Tuning a minibinder against a chalcone isomerase domain protein

The target was a chalcone isomerase domain-containing protein from Pseudomonadaceae: MKPLALFMTLILALPATASPSSLTLFGEGTASYLLVRVYDARLYAPAQTPVDRLLDQHTPRRLSLEYRVAIDRADIETAAWRTLERQHDSTRLAALRPAIDQLHGAMQSVQPGDRYLLEYQGDGTLELYFNEQPVIRLQNPELAEVYFGIWLGEPPLSPRLRAQLIGRR

The starting design was a 71-residue minibinder: MKIKLTIEQGEKLAKELVKETKKFGHTLEEAKKNSKELAFSLLEGEYGNPSVFSDENVDLVEKIYLEILNQ

Here is the predicted structure of the unmutated complex.
């Protein structure tokens, strides 16, 4: 079988490294549903990024969510899929489904105070953190465009939250 | 695109609103007091498109919601 304990040492530690340009707070708001505040959201991007470039494959960006209520993972996934299905045709979503399922499979239910951080490096690298711990890393610039589009695309998950995330420019 | 809800669609949404507002801990009194804002929020969550949660559609869902709550 393959001799190669040697292979282990090589794989581990190649940081792709490109330091992204520094990200600054672009906008922030609170997601509400049925008059319950669900989470606080903060969008970070390079200073002076035009709004119409926020989903560009070369634009690094970070979205942090700090939850105020308990939400089951299944409900997080349902809200995401409902939004994605309104934004994209079924052919595009079918092509992305394996990657979306990987991302969702790395998620867990949240309690008040839990934090998700979604980060796109601008080079195809999409990472999800839960309470500052990395839980998945994917190389998929199209997924990064599509998934950030839940908050920033048209029609978004919440038009009010989108306006708060981008409207202070 | 502008969407106008049918009465049947409004009834289905109002029944869902009753279920969802109970799930999220609203009392009967809070639900009646905040009925318009709750109907708006349900439609925003279901559709995410401002043209769908127009005043006409929100008013339809709210009206049926209040009818159910007052039974």
């Amino acid at each position: 079988m393959k001799p190669l304990a040697l292979f282990m040492t090589l794989i581990l530690a190649l940081p792709a490294t490109a330091s992204p340009s520094s990200l600054t707070l672009f906008g922030e708001g609170t997601a509400s549903y049925l008059l319950v505040r669900v989470y606080d959201a903060r969008l970070y991007a390079p200073a002076q990024t035009p709004v119409d470039r926020l989903l560009d494959q070369h634009t690094p960006r970070r979205l942090s969510l700090e939850y105020r209520v308990a939400i089951d993972r299944a409900d997080i996934e349902t809200a995401a899929w409902r939004t994605l299905e309104r934004q994209h045709d079924s052919t595009r979503l079918a092509a992305l489904r394996p990657a979306i399922d990987q991302l969702h499979g790395a998620m867990q239910s949240v309690q008040p105070g839990d934090r998700y951080l979604l980060e796109y490096q601008g080079d195809g690298t999409l990472e999800l953190y839960f309470n500052e711990q990395p839980v998945i890393r994917l190389q998929n610039p199209e997924l990064a465009e599509v998934y950030f589009g839940i908050w920033l695309g048209e029609p978004p998950l919440s038009p009010r939250l989108r306006a708060q995330l981008i409207g202070r420019r | 695109m502008k969407i106008k809800l049918t009465i049947e669609q409004g009834e289905k949404l109002a029944k869902e609103l009753v279920k969802e507002t109970k799930k999220f801990g609203h009392t009967l009194e809070e639900a009646k007091k905040n009925s318009k804002e709750l109907a708006f929020s349900l439609l925003e969550g279901e559709y995410g498109n401002p043209s769908v949660f127009s005043d006409e559609n929100v008013d339809l869902v709210e009206k049926i919601y209040l009818e159910i709550l007052n039974q």

The site centered on the target's hydrophobic stretch of Y33, L34, L35 and V36, which the binder met with its first two helices and the loop between them. The target also offered charged helical residues, including D75, R82 and R86, and a proline-rich segment from P155 to P159. All structures and binding effects here were computed, and would need experiments to confirm them.

Each step mutated the working design, meaning the best binder so far. We began with Y47N+N49Q+P50Q. Y47, ending helix 2, hydrogen-bonded through its backbone to target R86; in the following loop, N49 grazed target P155 and P50 had no lasting contact. In predicted binding, this was a step backward. The variant could not be placed reliably on the target, and no single mutation could be blamed.

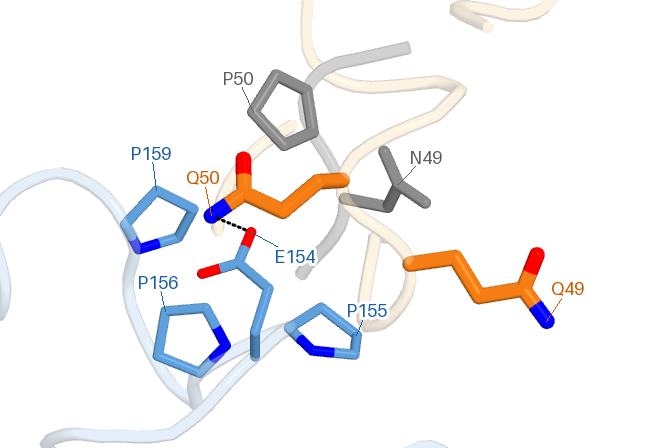
N49Q and P50Q near target E154, P155, P156 and P159, with old side chains gray, new ones orange and target residues blue. These views use one predicted model apiece and draw its polar contacts as dashes; the text follows the consensus of the predictions, so the two can differ.

Next, E46A removed a helix 2 glutamate that formed a salt bridge with target R82 and a backbone hydrogen bond with target R86. In the model, it left the binder no better or worse at binding, so E46 stayed. The backbone bond survived, and binder E16 took up a salt bridge with R82, perhaps compensating.

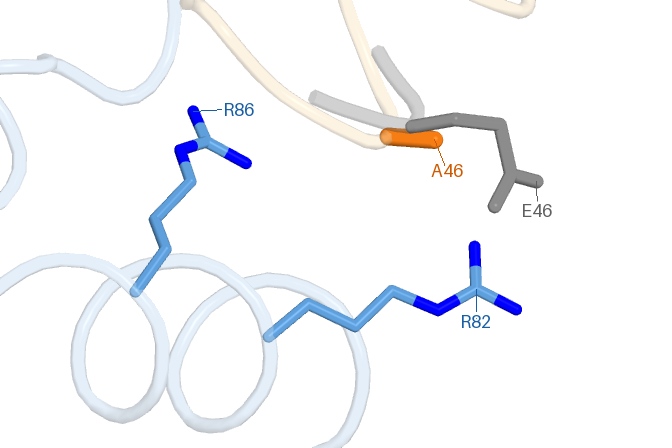
E46A beside target R82 and R86.

S41W replaced a helix 2 serine that lay against target L34 and hydrogen-bonded to its backbone. My read of the prediction was a large loss in affinity. No dependable binding arrangement emerged. Tryptophan lacks the serine hydroxyl and was probably too bulky for so close an approach.

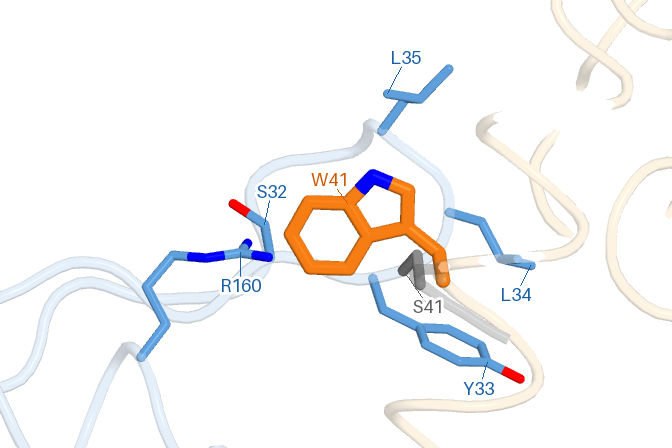
S41W with target Y33, L34, L35 and R160.

Then came E20D+F24M+A31S. In helix 1, E20 brushed target Y33 and L34, while F24 rested against both and target V36. A31, in helix 2, had no regular partner on the target. Predicted engagement intensified, and this became the working design. D20 now leaned on Y33 and hydrogen-bonded to it, M24 kept the phenylalanine's partners, S31 stayed out of contact, and binder L17 reached L34. The shorter acid may have suited the tyrosine better, though the mutations were not tested separately.

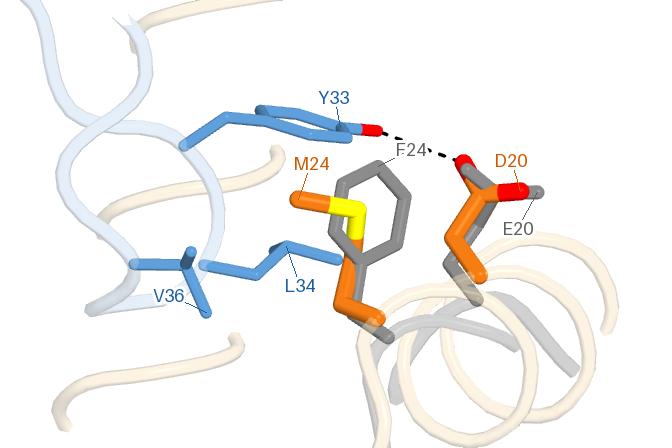
E20D and F24M against target Y33, L34 and V36.

D20I+N49L changed that aspartate on target Y33, along with the loop asparagine that skimmed target P155. The predicted outcome was a large loss of affinity, with no convincing placement of the binder. Isoleucine's side chain cannot hydrogen-bond to tyrosine, a plausible cause, although N49L may have contributed.

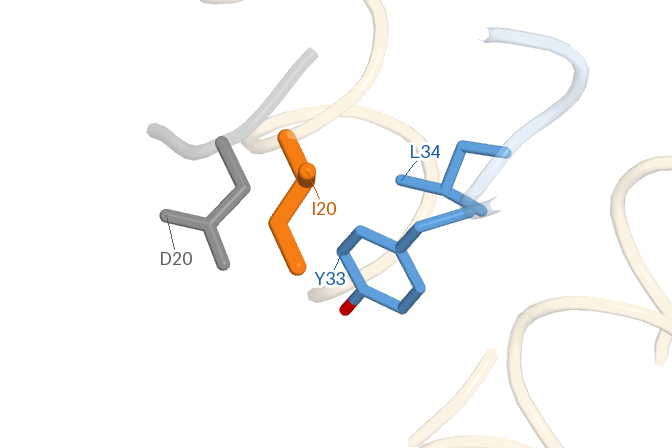
D20I beside target Y33 and L34.

In L42V+E46D+F53Y, L42 had lightly touched target Y33 and L34, E46 had held target R82 and R86, and loop residue F53 had no consistent contact. The combination seemed highly unfavorable to modelled binding. V42 and D46 kept the same contacts and Y53 grazed target P159, but binder M24 lost its packing against L34, and binder E44 against P159. Shortening two helix 2 side chains may have shifted the fit.

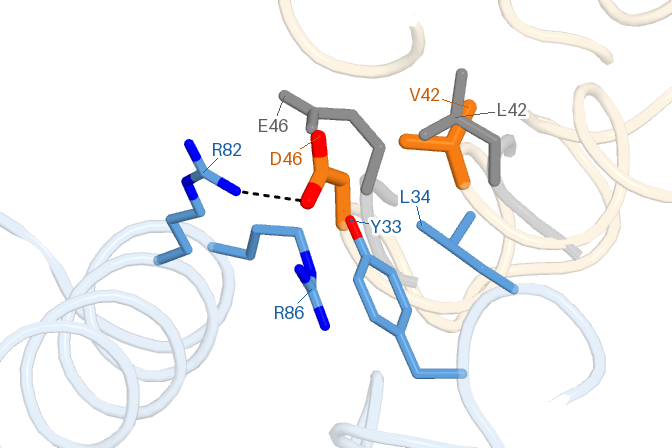
L42V and E46D with target Y33, L34, R82 and R86.

G45D put an acid in place of a helix 2 glycine whose backbone bonded to target R86. For predicted binding, this was a major setback, and the binder's position became uncertain. I suspect there was too little room or water for a carboxylate so near target Y33.

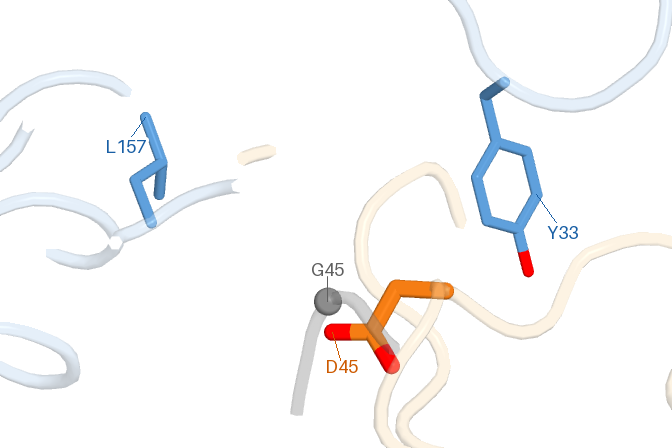
G45D near target Y33 and L157.

E46Q neutralized the glutamate that paired with target R82. The modelled binder appeared to bind about as well as before, and the mutation was not kept. Glutamine lay against R82, hydrogen-bonded to it and preserved the backbone bond to target R86. As with alanine, the charge here looked dispensable.

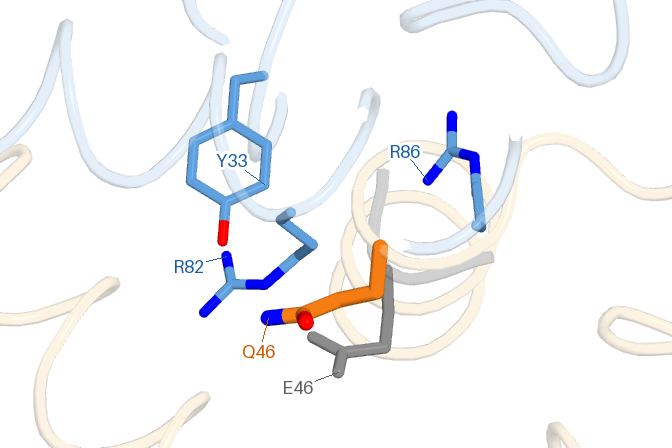
E46Q with target Y33, R82 and R86.

K23E+N49S reversed the charge of a helix 1 lysine salt-bridged to target D75, and shortened the asparagine near target P155. I read the computed result as a steep drop in affinity. No trustworthy complex was found. Repulsion between E23 and D75 was the natural suspect, though N49S could not be cleared.

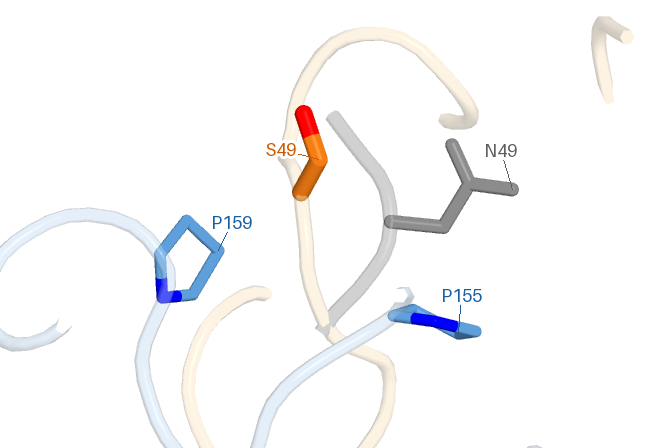
N49S near target P155 and P159, with the variant overlaid on the earlier design's pose.

D20W+H26N altered two hydrogen-bonding residues: D20 bonded to target Y33, and H26, in the loop after helix 1, to the backbone of target L34. Predicted engagement waned sharply, leaving no well-defined binding mode. Tryptophan may have crowded the tyrosine, or asparagine may have fallen short of the backbone.

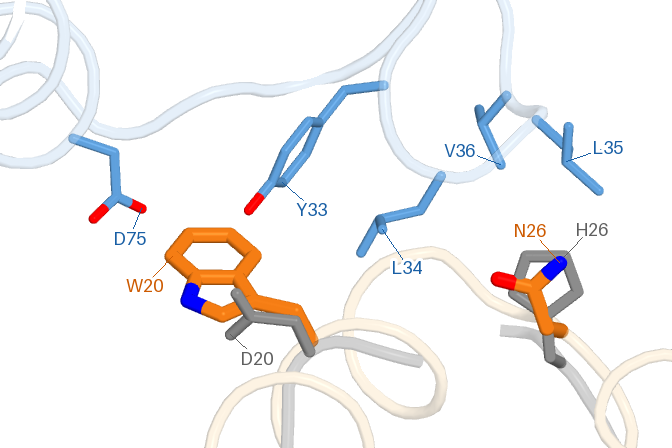
D20W and H26N with target Y33, L34, L35, V36 and D75.

M24E replaced the methionine nestled against target Y33, L34 and V36. The prediction was a heavy loss of affinity, and the binder could not be positioned with confidence. Since phenylalanine and methionine had both fitted here, the likely cost was burying a charge against hydrophobic side chains.

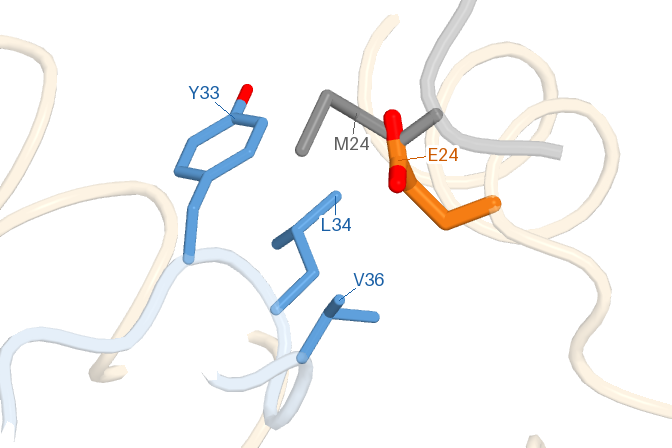
M24E facing target Y33, L34 and V36.

Y47A removed the ring from the residue whose backbone bonded to target R86. In the working design, it seemed unfavorable to predicted binding. A47 only brushed target R86 and P155, and binder E44 came away from target P159. Alanine has the same backbone atoms, so the ring probably helped hold this end of the helix in position.

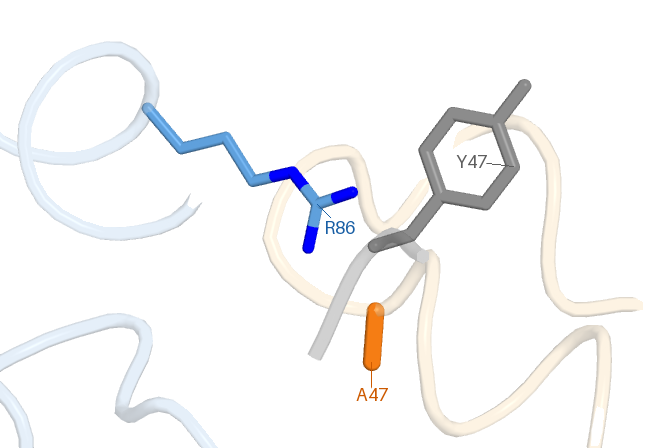
Y47A beside target R86.

L17P changed a helix 1 leucine that sat against target L34. In computed binding, it fell far behind the working design, with no credible docked structure. Proline lacks the amide hydrogen a helix relies on, so it probably distorted the helix as well as removing a hydrophobic contact.

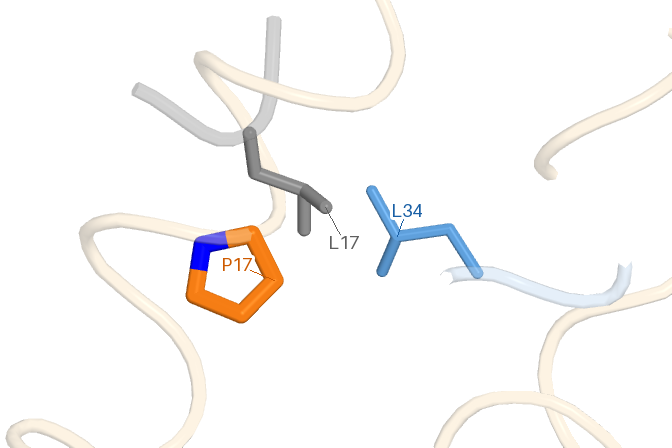
L17P beside target L34.

L38M+E44H involved two helix 2 residues, L38 lying against target L34 and L35, and E44 against target P159. In the model, the pair left the binder much worse at binding. Its placement was too uncertain for contacts to tell us which mutation mattered.

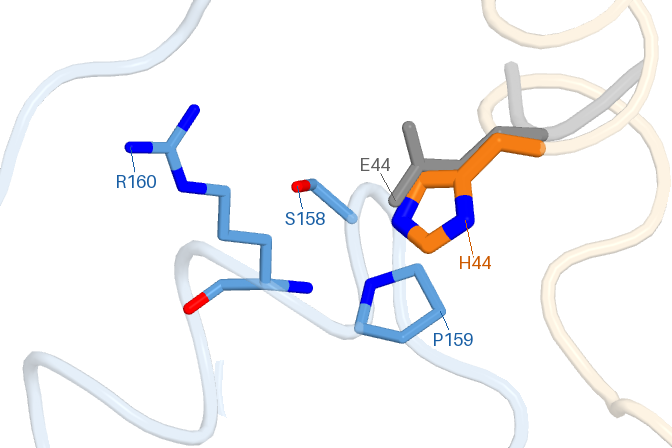
E44H near target S158, P159 and R160, with the variant overlaid on the earlier design's pose.

I7T+H26Y changed a helix 1 isoleucine with no stable target contact and the histidine bonded to the backbone of target L34. My read of this prediction was a loss in affinity. Y26 kept the bond and T7 remained off the interface, so the contacts did not explain it.

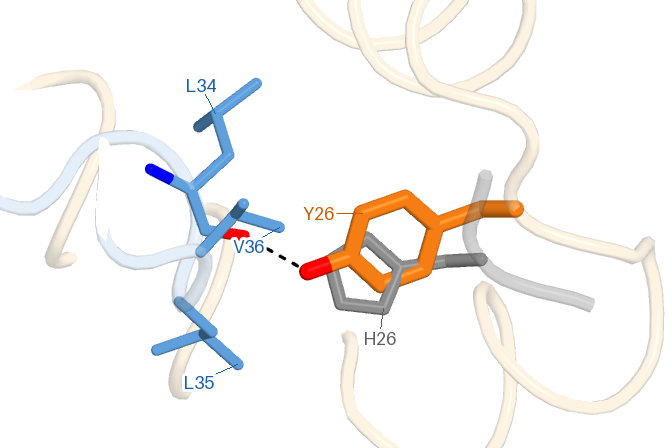
H26Y with target L34, L35 and V36.

G45A added a methyl group to the glycine whose backbone bonded to target R86. Modelled engagement intensified, and the mutation joined the working design. A45 kept that bond and now packed against target Y33. A small nonpolar group apparently fitted where aspartate had not, and alanine's preference for helices may also have helped.

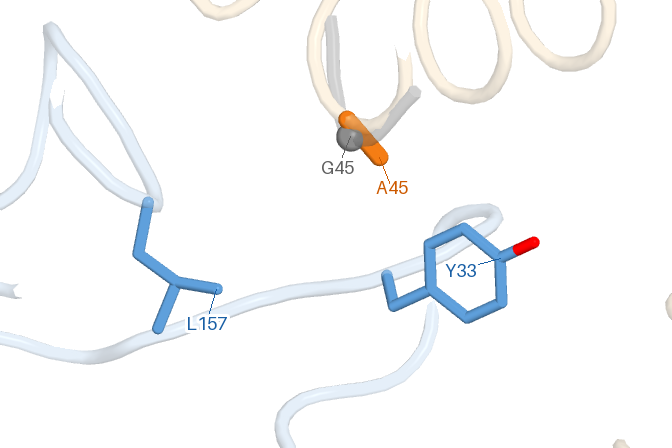
G45A near target Y33 and L157.

L38M+E46F revisited the leucine on target L34 and L35, and the glutamate that by now both lay against target R82 and formed a salt bridge with it. The predicted outcome was a gain of affinity, and both mutations were carried forward. M38 kept the leucine's partners, while F46 rested on R82 and retained the backbone bond to target R86. Binder E16 lost a salt bridge it had been making to R82, and binder M24 lost contact with target Y33. An aromatic ring can lie favorably against arginine, which may have outweighed those losses, but neither mutation was tried alone. The result also cast suspicion on E44H in the earlier pairing with L38M.

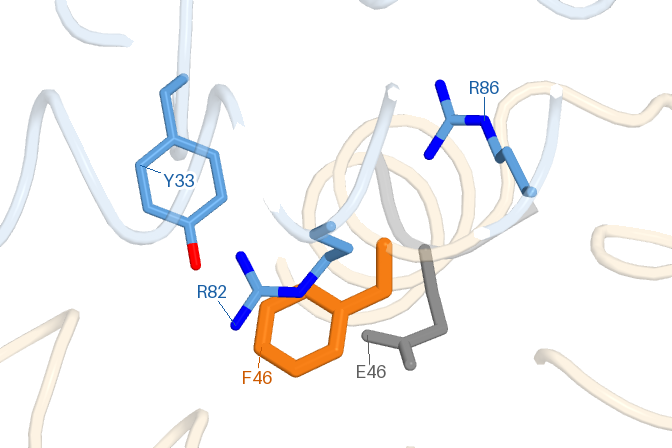
E46F with target Y33, R82 and R86.

H26Y+F46E replaced the histidine bonded to the backbone of target L34, and turned the phenylalanine on target R82 back into glutamate. This seemed strongly unfavorable to computed binding. Y26 kept its bond, E46 regained the salt bridge, and binder M24 picked up target Y33 and L34, but position 46 lost its backbone bond to target R86. Losing the ring may have mattered, as may H26Y, which had now appeared in two poorer variants.

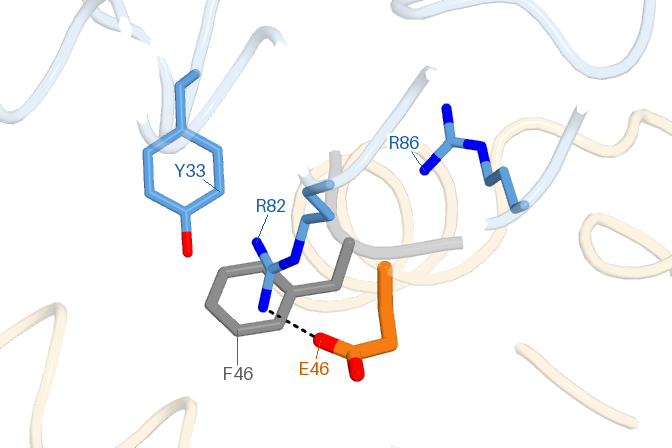
F46E with target Y33, R82 and R86.

In T21I+L42N+Y47W, T21 in helix 1 had pressed against target L34, L42 had skimmed target Y33 and L34, and Y47 had made its backbone bond to target R86. In predicted binding, this was a long step backward. All those contacts persisted, and binder M24 even gained Y33 and L34, while binder P50 reached target P159. The contacts therefore offered no explanation, though a polar asparagine at 42 might have disturbed the binder's own packing.

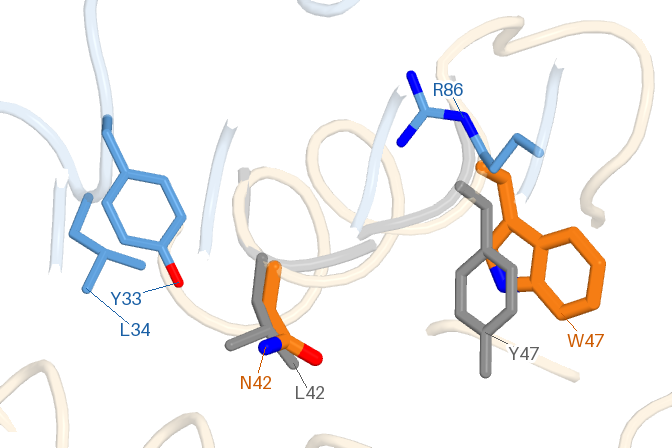
L42N and Y47W with target Y33, L34 and R86.

The best design overall thus carried E20D+F24M+A31S+L38M+G45A+E46F. It was predicted to bind far better than the start, with a confidently modelled interface, and its sequence was: MKIKLTIEQGEKLAKELVKDTKKMGHTLEESKKNSKEMAFSLLEAFYGNPSVFSDENVDLVEKIYLEILNQ

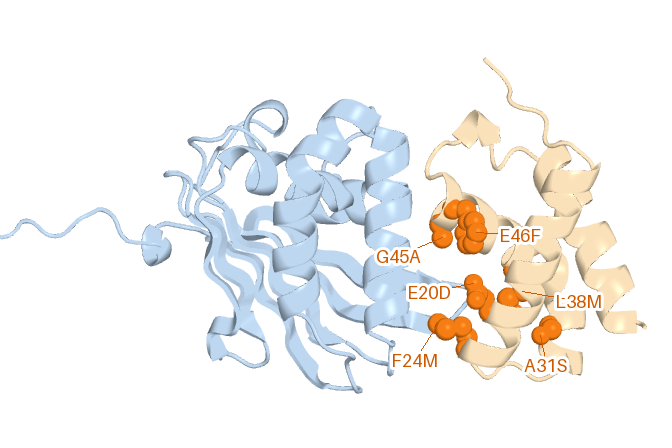
The whole final complex, with the target pale blue, the binder pale orange and side chains that differ from the start as orange spheres.

So what did this target want? The predictions favored a largely nonpolar cradle for its hydrophobic stretch: binder L17, T21 and M38 against target L34, binder M24 against target V36, and binder N34, E37 and M38 along target L35. They favored histidine at 26 and a small serine at 41 for hydrogen bonds to the backbone of target L34, while target Y33 was best served by a short hydrogen-bonding acid at 20 and a methyl group at 45.

Around that core, they favored a positive K23 facing target D72 and D75, and E44 against target P159. The backbone of binder residues 45 to 47 held target R86, with tyrosine preferred at 47. Position 46 needed no negative charge, and in the best design it laid an aromatic ring on target R82.

The clearest things to avoid were acids at 24 or 45, bulk at 41, proline at 17 and trimming 47 to alanine. With less certainty, because they came in combinations, the predictions also argued against an acid at 23, large hydrophobic residues at 20, and replacing H26, L42 or E44.